Mutating a nanobody against a Gloeocapsopsis DUF2283 protein

The starting design is a 125-residue nanobody that sits against the strands and adjoining loops of a DUF2283 domain-containing protein from Gloeocapsopsis. All structures and outcomes here come from computation, with no affinity measured.

Target: MKFTYDKATDDAYIKFSPKSVVDSIEIEEDIVFDLDENDEVIGVEILSLKNKTPEQLRNIYRYSEYPIKNEDIQELKDIFSCFIPCGV

Starting nanobody: QVQLQESGGGLVQAGGSLRLSCAASGRTFGVEAMGWFRKAPGKEREFVAAIRLKYGRTYYADSVKGRFAFSRDNAKNTVYLQMNSLKPEDTAVYYCVARDSDDRIYGDEELYDYWGQGTQVTVSS

Folding the sequences together gives this model.
Amino acid sequence: MKFTYDKATDDAYIKFSPKSVVDSIEIEEDIVFDLDENDEVIGVEILSLKNKTPEQLRNIYRYSEYPIKNEDIQELKDIFSCFIPCGV
Amino acid sequence: QVQLQESGGGLVQAGGSLRLSCAASGRTFGVEAMGWFRKAPGKEREFVAAIRLKYGRTYYADSVKGRFAFSRDNAKNTVYLQMNSLKPEDTAVYYCVARDSDDRIYGDEELYDYWGQGTQVTVSS
Repeated sequence: MKFTYDKATDDAYIKFSPKSVVDSIEIEEDIVFDLDENDEVIGVEILSLKNKTPEQLRNIYRYSEYPIKNEDIQELKDIFSCFIPCGV
Repeated sequence: QVQLQESGGGLVQAGGSLRLSCAASGRTFGVEAMGWFRKAPGKEREFVAAIRLKYGRTYYADSVKGRFAFSRDNAKNTVYLQMNSLKPEDTAVYYCVARDSDDRIYGDEELYDYWGQGTQVTVSS
């Protein structure tokens, strides 16, 4: 799992898989799931990261229509705990 | 190779609007993102806005968010930057940029392969 942050745009991207993006859906304002050909989540984009509340970030791994795999959820929680305690 | 031609620059009073256009020509298949950078006198070149072409998602520098709107016309291989509520600090040469990379960093000028010649935008007080 790879995390990138672009200071210029306040855009964060979390890449779960090297697979190609086949479709993208906005699950909430400024939160986008990238999907592969099997409708599995392979990346998450978070625009305007500094304006996101902890609840908005937690909705990412609670989103049931396109669930994120359990092993990826734990890594995601670790990434988000850095942002939440650090004033995200 | 991709060629980029900017237009729409000019002189405008503070609070006014301009629309920049950038027409892409040449071997444009494979271009993943387009954007705008600007260079003001005495400042380093800075990111303004970008668009991912496949899904049309737009990205903005904080200094222009809410005032500038990036869009495209699929039929014309052309992108637009609508600049509203212009301020004197928006005065700069604006460069259209494009790249083949699907990278998720938009504000790094080194990631852009193609650059236009620039168009001057001047905002008077």

Residues are numbered sequentially along each chain, without an antibody numbering scheme. In CDR2, Tyr55 lies against target residues 22 to 24, while Arg57 and Tyr59 engage the target's Glu45. In CDR3, Arg104 pairs with the target's Asp34 and Glu45, and the backbone of Tyr106 and Gly107 hydrogen-bonds to its Asp6. Each trial is compared with the parent sequence, the best design so far.

The first trial changes tyrosine 55 to isoleucine, isoleucine 105 to histidine and tyrosine 106 to tryptophan, and computed binding falls sharply. Ile55 cannot keep the hydrogen bond to the target's Val22 backbone, and His105 only grazes target residues 4 to 6. A new bond from Trp106 to the target's Asp11 apparently does not compensate.

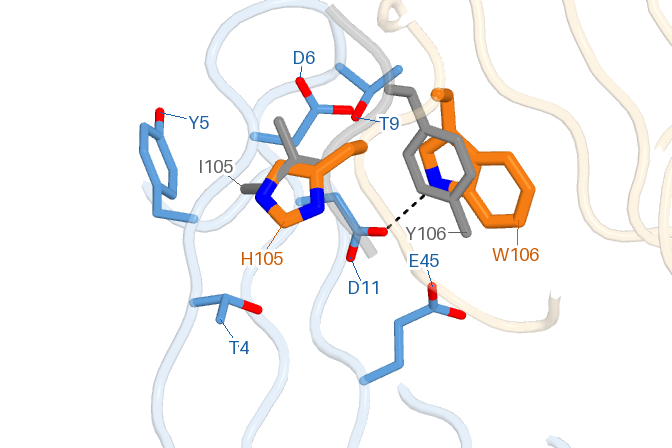
Tyrosine 106 to tryptophan and isoleucine 105 to histidine near target Asp6 and Asp11, with old side chains gray, new ones orange and target residues blue. Only one of the repeated predictions is pictured each time, with dashes for its possible hydrogen bonds; a bond that most other predictions lack is treated as absent in the text.

Trial 2 combines valine 31 to threonine, tyrosine 55 to isoleucine and aspartate 108 to serine, for a predicted loss. Positions 31 and 108 make no lasting contact before or after. Ile55 retains only the packing on the target's Ser24, perhaps because it is too short to replace tyrosine in this pose.

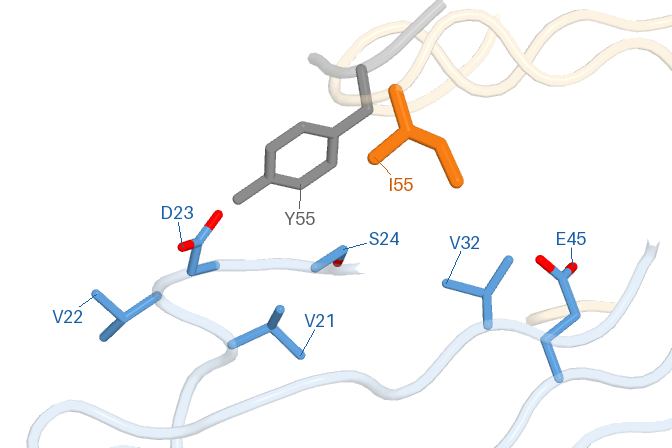
Tyrosine 55 to isoleucine beside target Val22, Asp23 and Ser24.

In trial 3, isoleucine 105 to leucine, tyrosine 106 to phenylalanine and glycine 107 to serine are together disfavored by the calculation. Ser107 adds a hydrogen bond to the target's Asp6, but position 106 stops packing on its Thr9, and Tyr55 loses its bond to the target backbone.

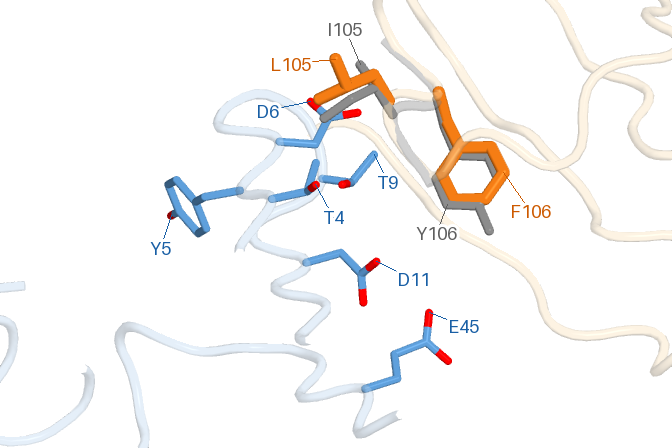
Tyrosine 106 to phenylalanine and isoleucine 105 to leucine near target Asp6 and Thr9.

Trial 4, tyrosine 55 to isoleucine, tyrosine 106 to tryptophan and glycine 107 to arginine, is predicted to be advantageous. The nanobody shifts, giving up the two backbone bonds to the target's Asp6. Arg107 forms a salt bridge with the target's Asp11 and a hydrogen bond with its Ser48, Trp106 bonds to its Glu45, and Ile55 packs along its residues 21 to 23. Added positive charge plausibly suits this acidic surface, though the three effects cannot be separated here. This becomes the parent sequence.

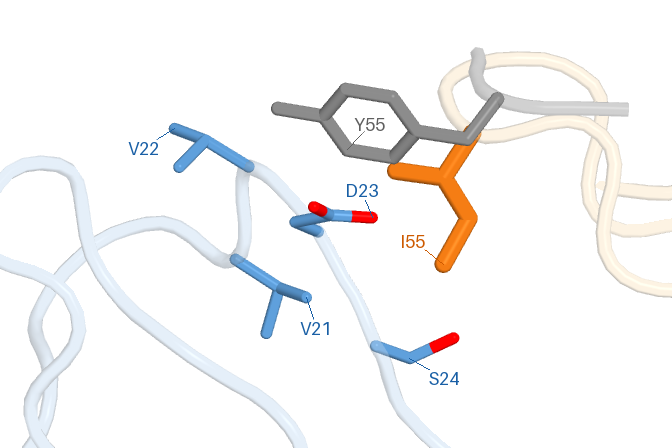
Tyrosine 55 to isoleucine by target Val21 to Ser24, with the old binder laid onto the new pose.

Trial 5 changes lysine 54 to arginine, isoleucine 55 to aspartate and aspartate 108 to tyrosine. The predicted loss is large, and no reliable pose emerges. One possible cause is that Asp55 replaces hydrophobic packing with a negative charge beside the target's Asp23.

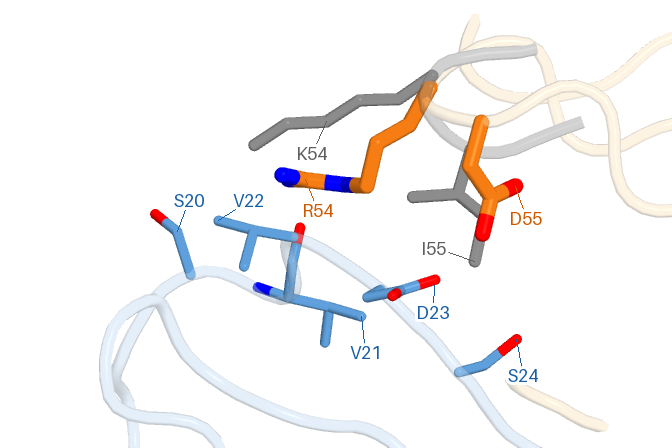
Isoleucine 55 to aspartate and lysine 54 to arginine near target Val21 and Asp23, laid onto the earlier pose.

With tyrosine 59 to leucine, arginine 104 to glycine and isoleucine 105 to valine in trial 6, computed binding goes down. Val105 packs much as isoleucine did. However, Leu59 cannot hydrogen-bond to the target's Glu45, and Gly104 forfeits the bonds to its Tyr13 and Asp34, making these the likelier costs.

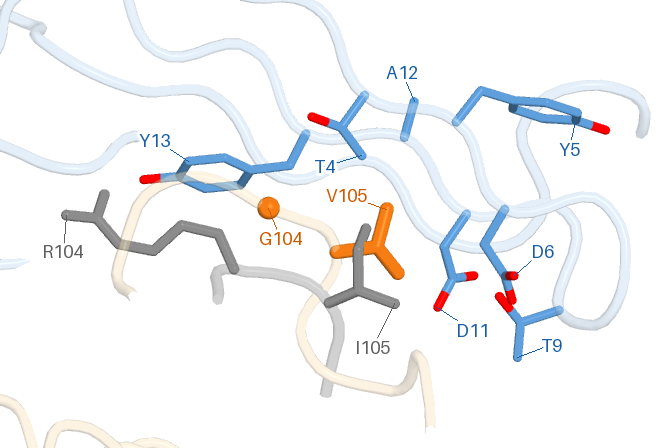
Isoleucine 105 to valine and arginine 104 to glycine near target Thr4 and Tyr13.

Trial 7, arginine 52 to tyrosine, isoleucine 55 to leucine and isoleucine 105 to tyrosine, is predicted to be tolerated, with little net change. Position 52 loses its salt bridges to the target's Asp34 and Glu45, Leu55 packs like isoleucine, and Tyr105 adds hydrogen bonds to the target's Thr4 and Tyr5. Gains and losses may cancel, and the parent sequence stays.

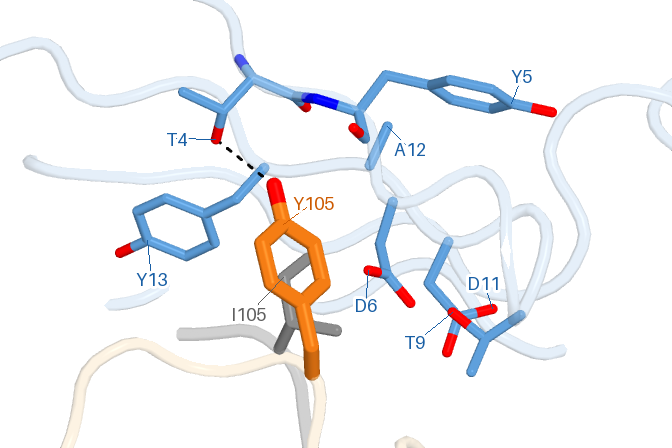
Isoleucine 105 to tyrosine among target Thr4, Tyr5 and Tyr13.

Trial 8 tests arginine 52 to tyrosine alone and yields a predicted gain. The ring packs on the target's Val21 in place of the two salt bridges. Salt bridges carry a cost in shedding water, so hydrophobic contact can compete, although the contacts alone do not explain the gain. Tyr52 is carried forward.

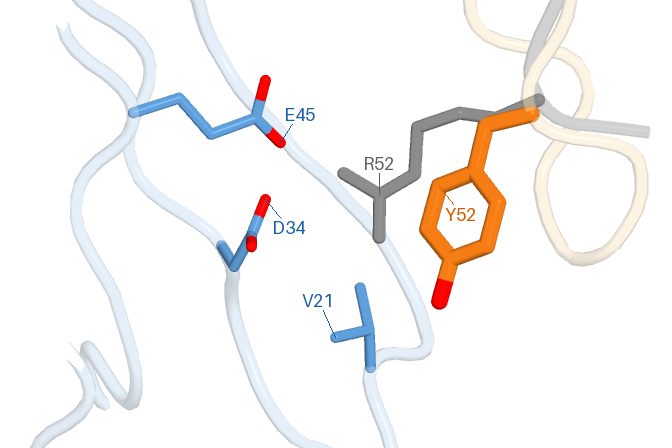
Arginine 52 to tyrosine with target Val21, Asp34 and Glu45.

Trial 9 makes isoleucine 55 to tyrosine, isoleucine 105 to glycine and arginine 107 to glycine, a set predicted to be severely damaging. The model cannot place the nanobody with confidence. The glycines remove both the packing at 105 and the salt bridge to the target's Asp11, probably leaving CDR3 too little grip.

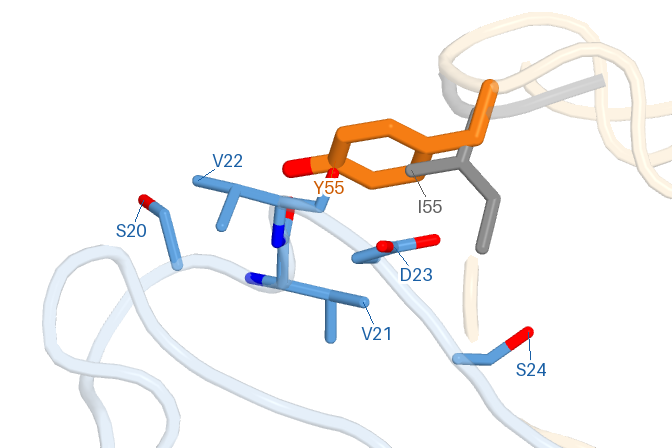
Isoleucine 55 to tyrosine near target Val21 to Ser24, laid onto the earlier pose.

In trial 10, glycine 30 to aspartate, tyrosine 52 to arginine and isoleucine 55 to phenylalanine send computed binding steeply down, with no dependable pose. Gly30 had no stable contact, and Arg52 was accommodated earlier. A bulky ring at 55 or an extra negative charge could be responsible.

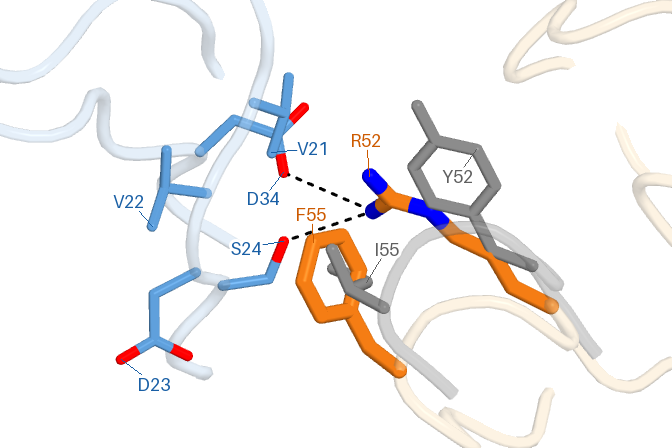
Isoleucine 55 to phenylalanine and tyrosine 52 to arginine near target Val21 and Asp34.

Isoleucine 105 to histidine, alone in trial 11, leaves computed binding about level. The ring gains a hydrogen bond to the target's Thr4 and keeps packing on its Asp6 and Ala12, but leaves its Asp11. The site seems to accept polar as well as hydrophobic side chains. The parent sequence keeps isoleucine.

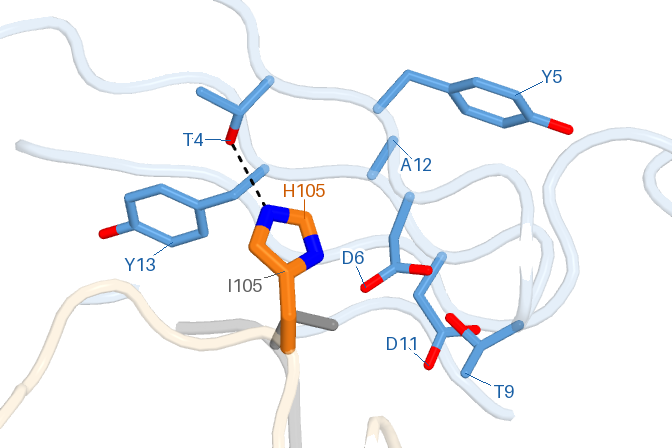
Isoleucine 105 to histidine near target Thr4, Asp6 and Ala12.

Trial 12, arginine 104 to valine, is strongly disfavored by the calculation and leaves the pose uncertain. Arginine packed on the target's Tyr13 and Glu45 while pairing with its Asp34. Valine has neither the reach nor the charge, suggesting that Arg104 is an anchor.

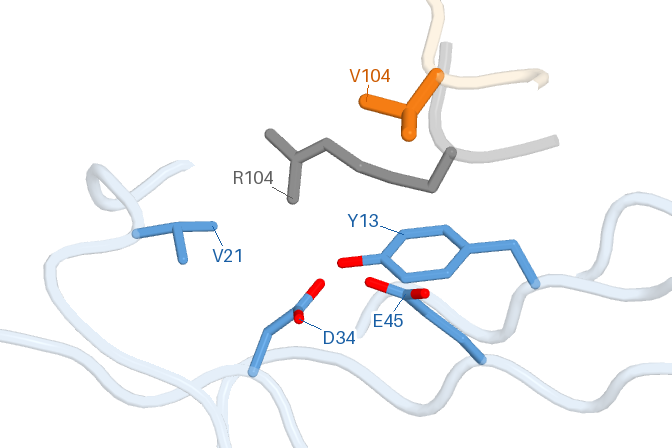
Arginine 104 to valine near target Tyr13 and Asp34, laid onto the earlier pose.

For arginine 107 to glycine in trial 13, the result is a predicted loss. The bonds to the target's Asp11 and Ser48 disappear, and the nanobody shifts, restoring the starting backbone bond to the target's Asp6. This single mutation suggests that Arg107 helps hold the newer pose.

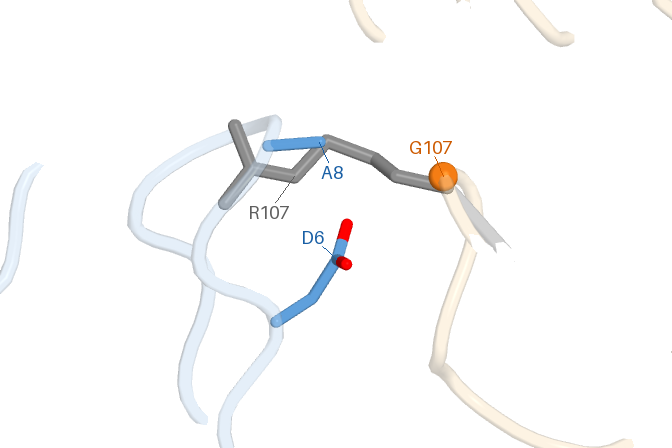
Arginine 107 to glycine near target Asp6 and Ala8, with the old binder laid onto the new pose.

Trial 14 brings arginine 57 to glutamate, tyrosine 59 to glutamine and arginine 107 to glutamate. Computed binding drops greatly, and no convincing pose remains. Two charge reversals probably repel this acidic surface, especially where Arg107 paired with the target's Asp11.

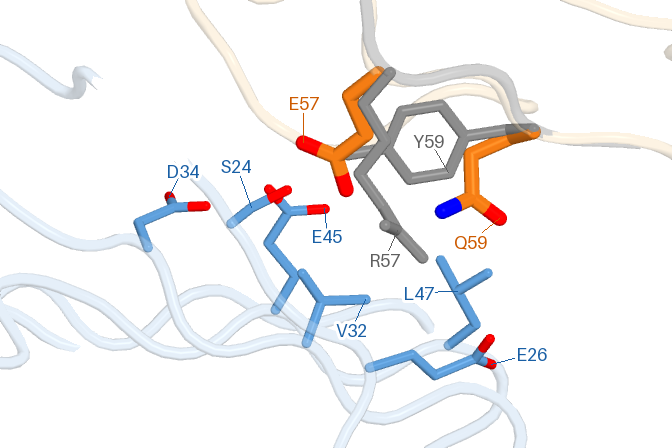
Arginine 57 to glutamate and tyrosine 59 to glutamine near target Val32 and Glu45, laid onto the earlier pose.

Isoleucine 105 to alanine, in trial 15, is predicted to be damaging. Alanine still touches the target's Asp6 but no longer its Asp11 or Ala12. Since histidine was tolerated, size appears to matter more here than hydrophobicity.

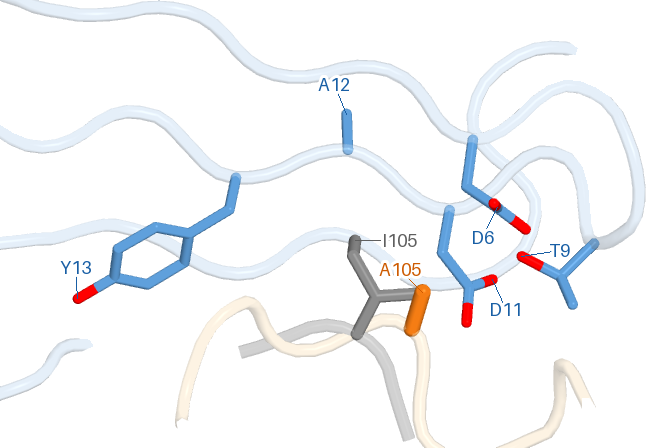
Isoleucine 105 to alanine near target Asp6, Asp11 and Ala12.

In trial 16, tyrosine 52 to arginine, isoleucine 105 to histidine and aspartate 108 to serine raise computed binding. Arg52 pairs with the target's Asp34, and His105 bonds to its Thr4. Asp108 sat close to the target's Asp6, like charge against like, whereas serine hydrogen-bonds to it. That relief is a plausible contributor, though it is not tested alone. All three mutations enter the parent sequence.

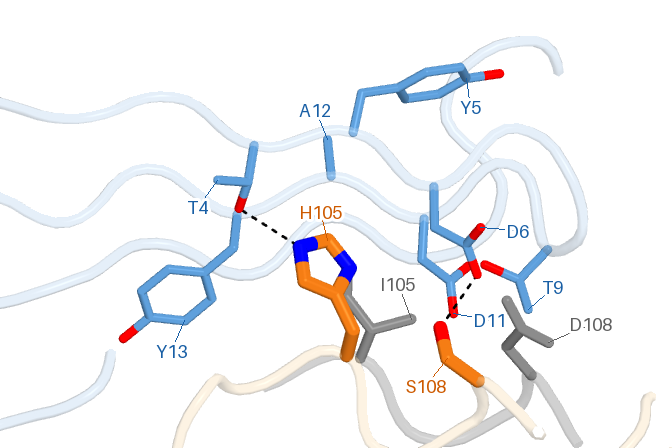
Isoleucine 105 to histidine and aspartate 108 to serine near target Thr4 and Asp6.

Trial 17 combines arginine 52 to lysine, arginine 57 to isoleucine and arginine 104 to leucine, with a large predicted loss and no trustworthy pose. The hydrophobic replacements cannot supply Arg57's side-chain hydrogen bonding near the target's Ser24 or Arg104's salt bridge to its Asp34.

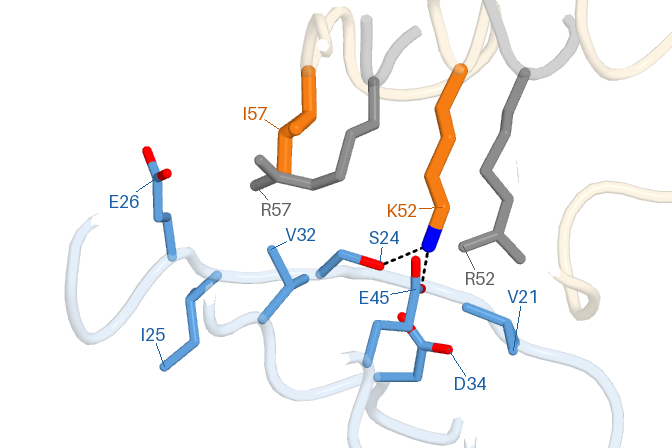
Arginine 57 to isoleucine and arginine 52 to lysine near target Ser24 and Asp34.

Trial 18, isoleucine 55 to tyrosine, histidine 105 to glycine and arginine 107 to glycine, is heavily disfavored by the calculation. The pose shifts, CDR3 loses its bonds to the target's Thr4, Asp11 and Ser48, and Arg57 leaves the target's Ser24. This agrees with the earlier costs of shrinking 105 or 107 singly.

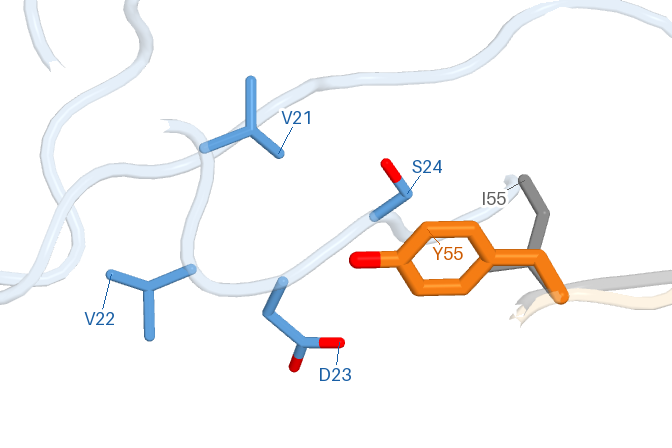
Isoleucine 55 to tyrosine by target Asp23 and Ser24, with the old binder laid onto the new pose.

In trial 19, arginine 52 to lysine lowers computed binding. The salt bridge to the target's Asp34 survives, but Ile55 loses contact with its Val22 and Arg57 its hydrogen bonds to Ser24. Charge alone seems insufficient, and side-chain shape may help position the rest of CDR2.

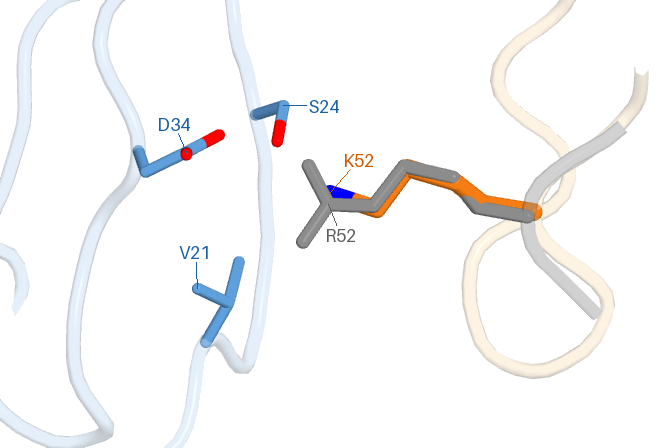
Arginine 52 to lysine with target Val21, Ser24 and Asp34.

The best design is that of trial 16, with a confidently modelled interface and predicted binding far above the start. It differs from the start at Ile55, His105, Trp106, Arg107 and Ser108.

Final nanobody: QVQLQESGGGLVQAGGSLRLSCAASGRTFGVEAMGWFRKAPGKEREFVAAIRLKIGRTYYADSVKGRFAFSRDNAKNTVYLQMNSLKPEDTAVYYCVARDSDDRHWRSEELYDYWGQGTQVTVSS

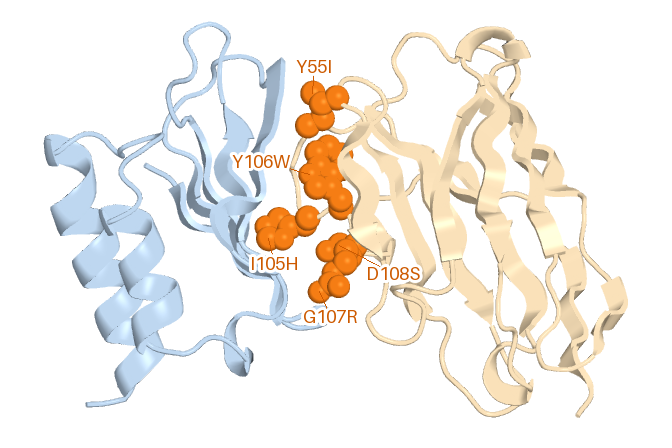
The final complex, target pale blue and binder pale orange, with side chains that differ from the start as orange spheres.

Against this target, the predictions favor long, positively charged side chains that reach its acidic residues: Arg104 for the target's Asp34 and Tyr13, and Arg107 for its Asp11 and Ser48. Position 105 does best with a sizeable residue, such as isoleucine or histidine, near the target's Thr4 and Ala12. Position 52 can use tyrosine against the target's Val21 or arginine against its Asp34, depending on the surrounding sequence. With evidence only from combined mutations, the predictions also favor an aliphatic residue at 55 in the shifted pose, Arg57 at the target's Ser24, Tyr59 at its Glu45 and a neutral hydrogen-bonding residue at 108 beside its Asp6. They disfavor shrinking 104, 105 or 107, substituting lysine at 52, and introducing negative charge into this already acidic interface.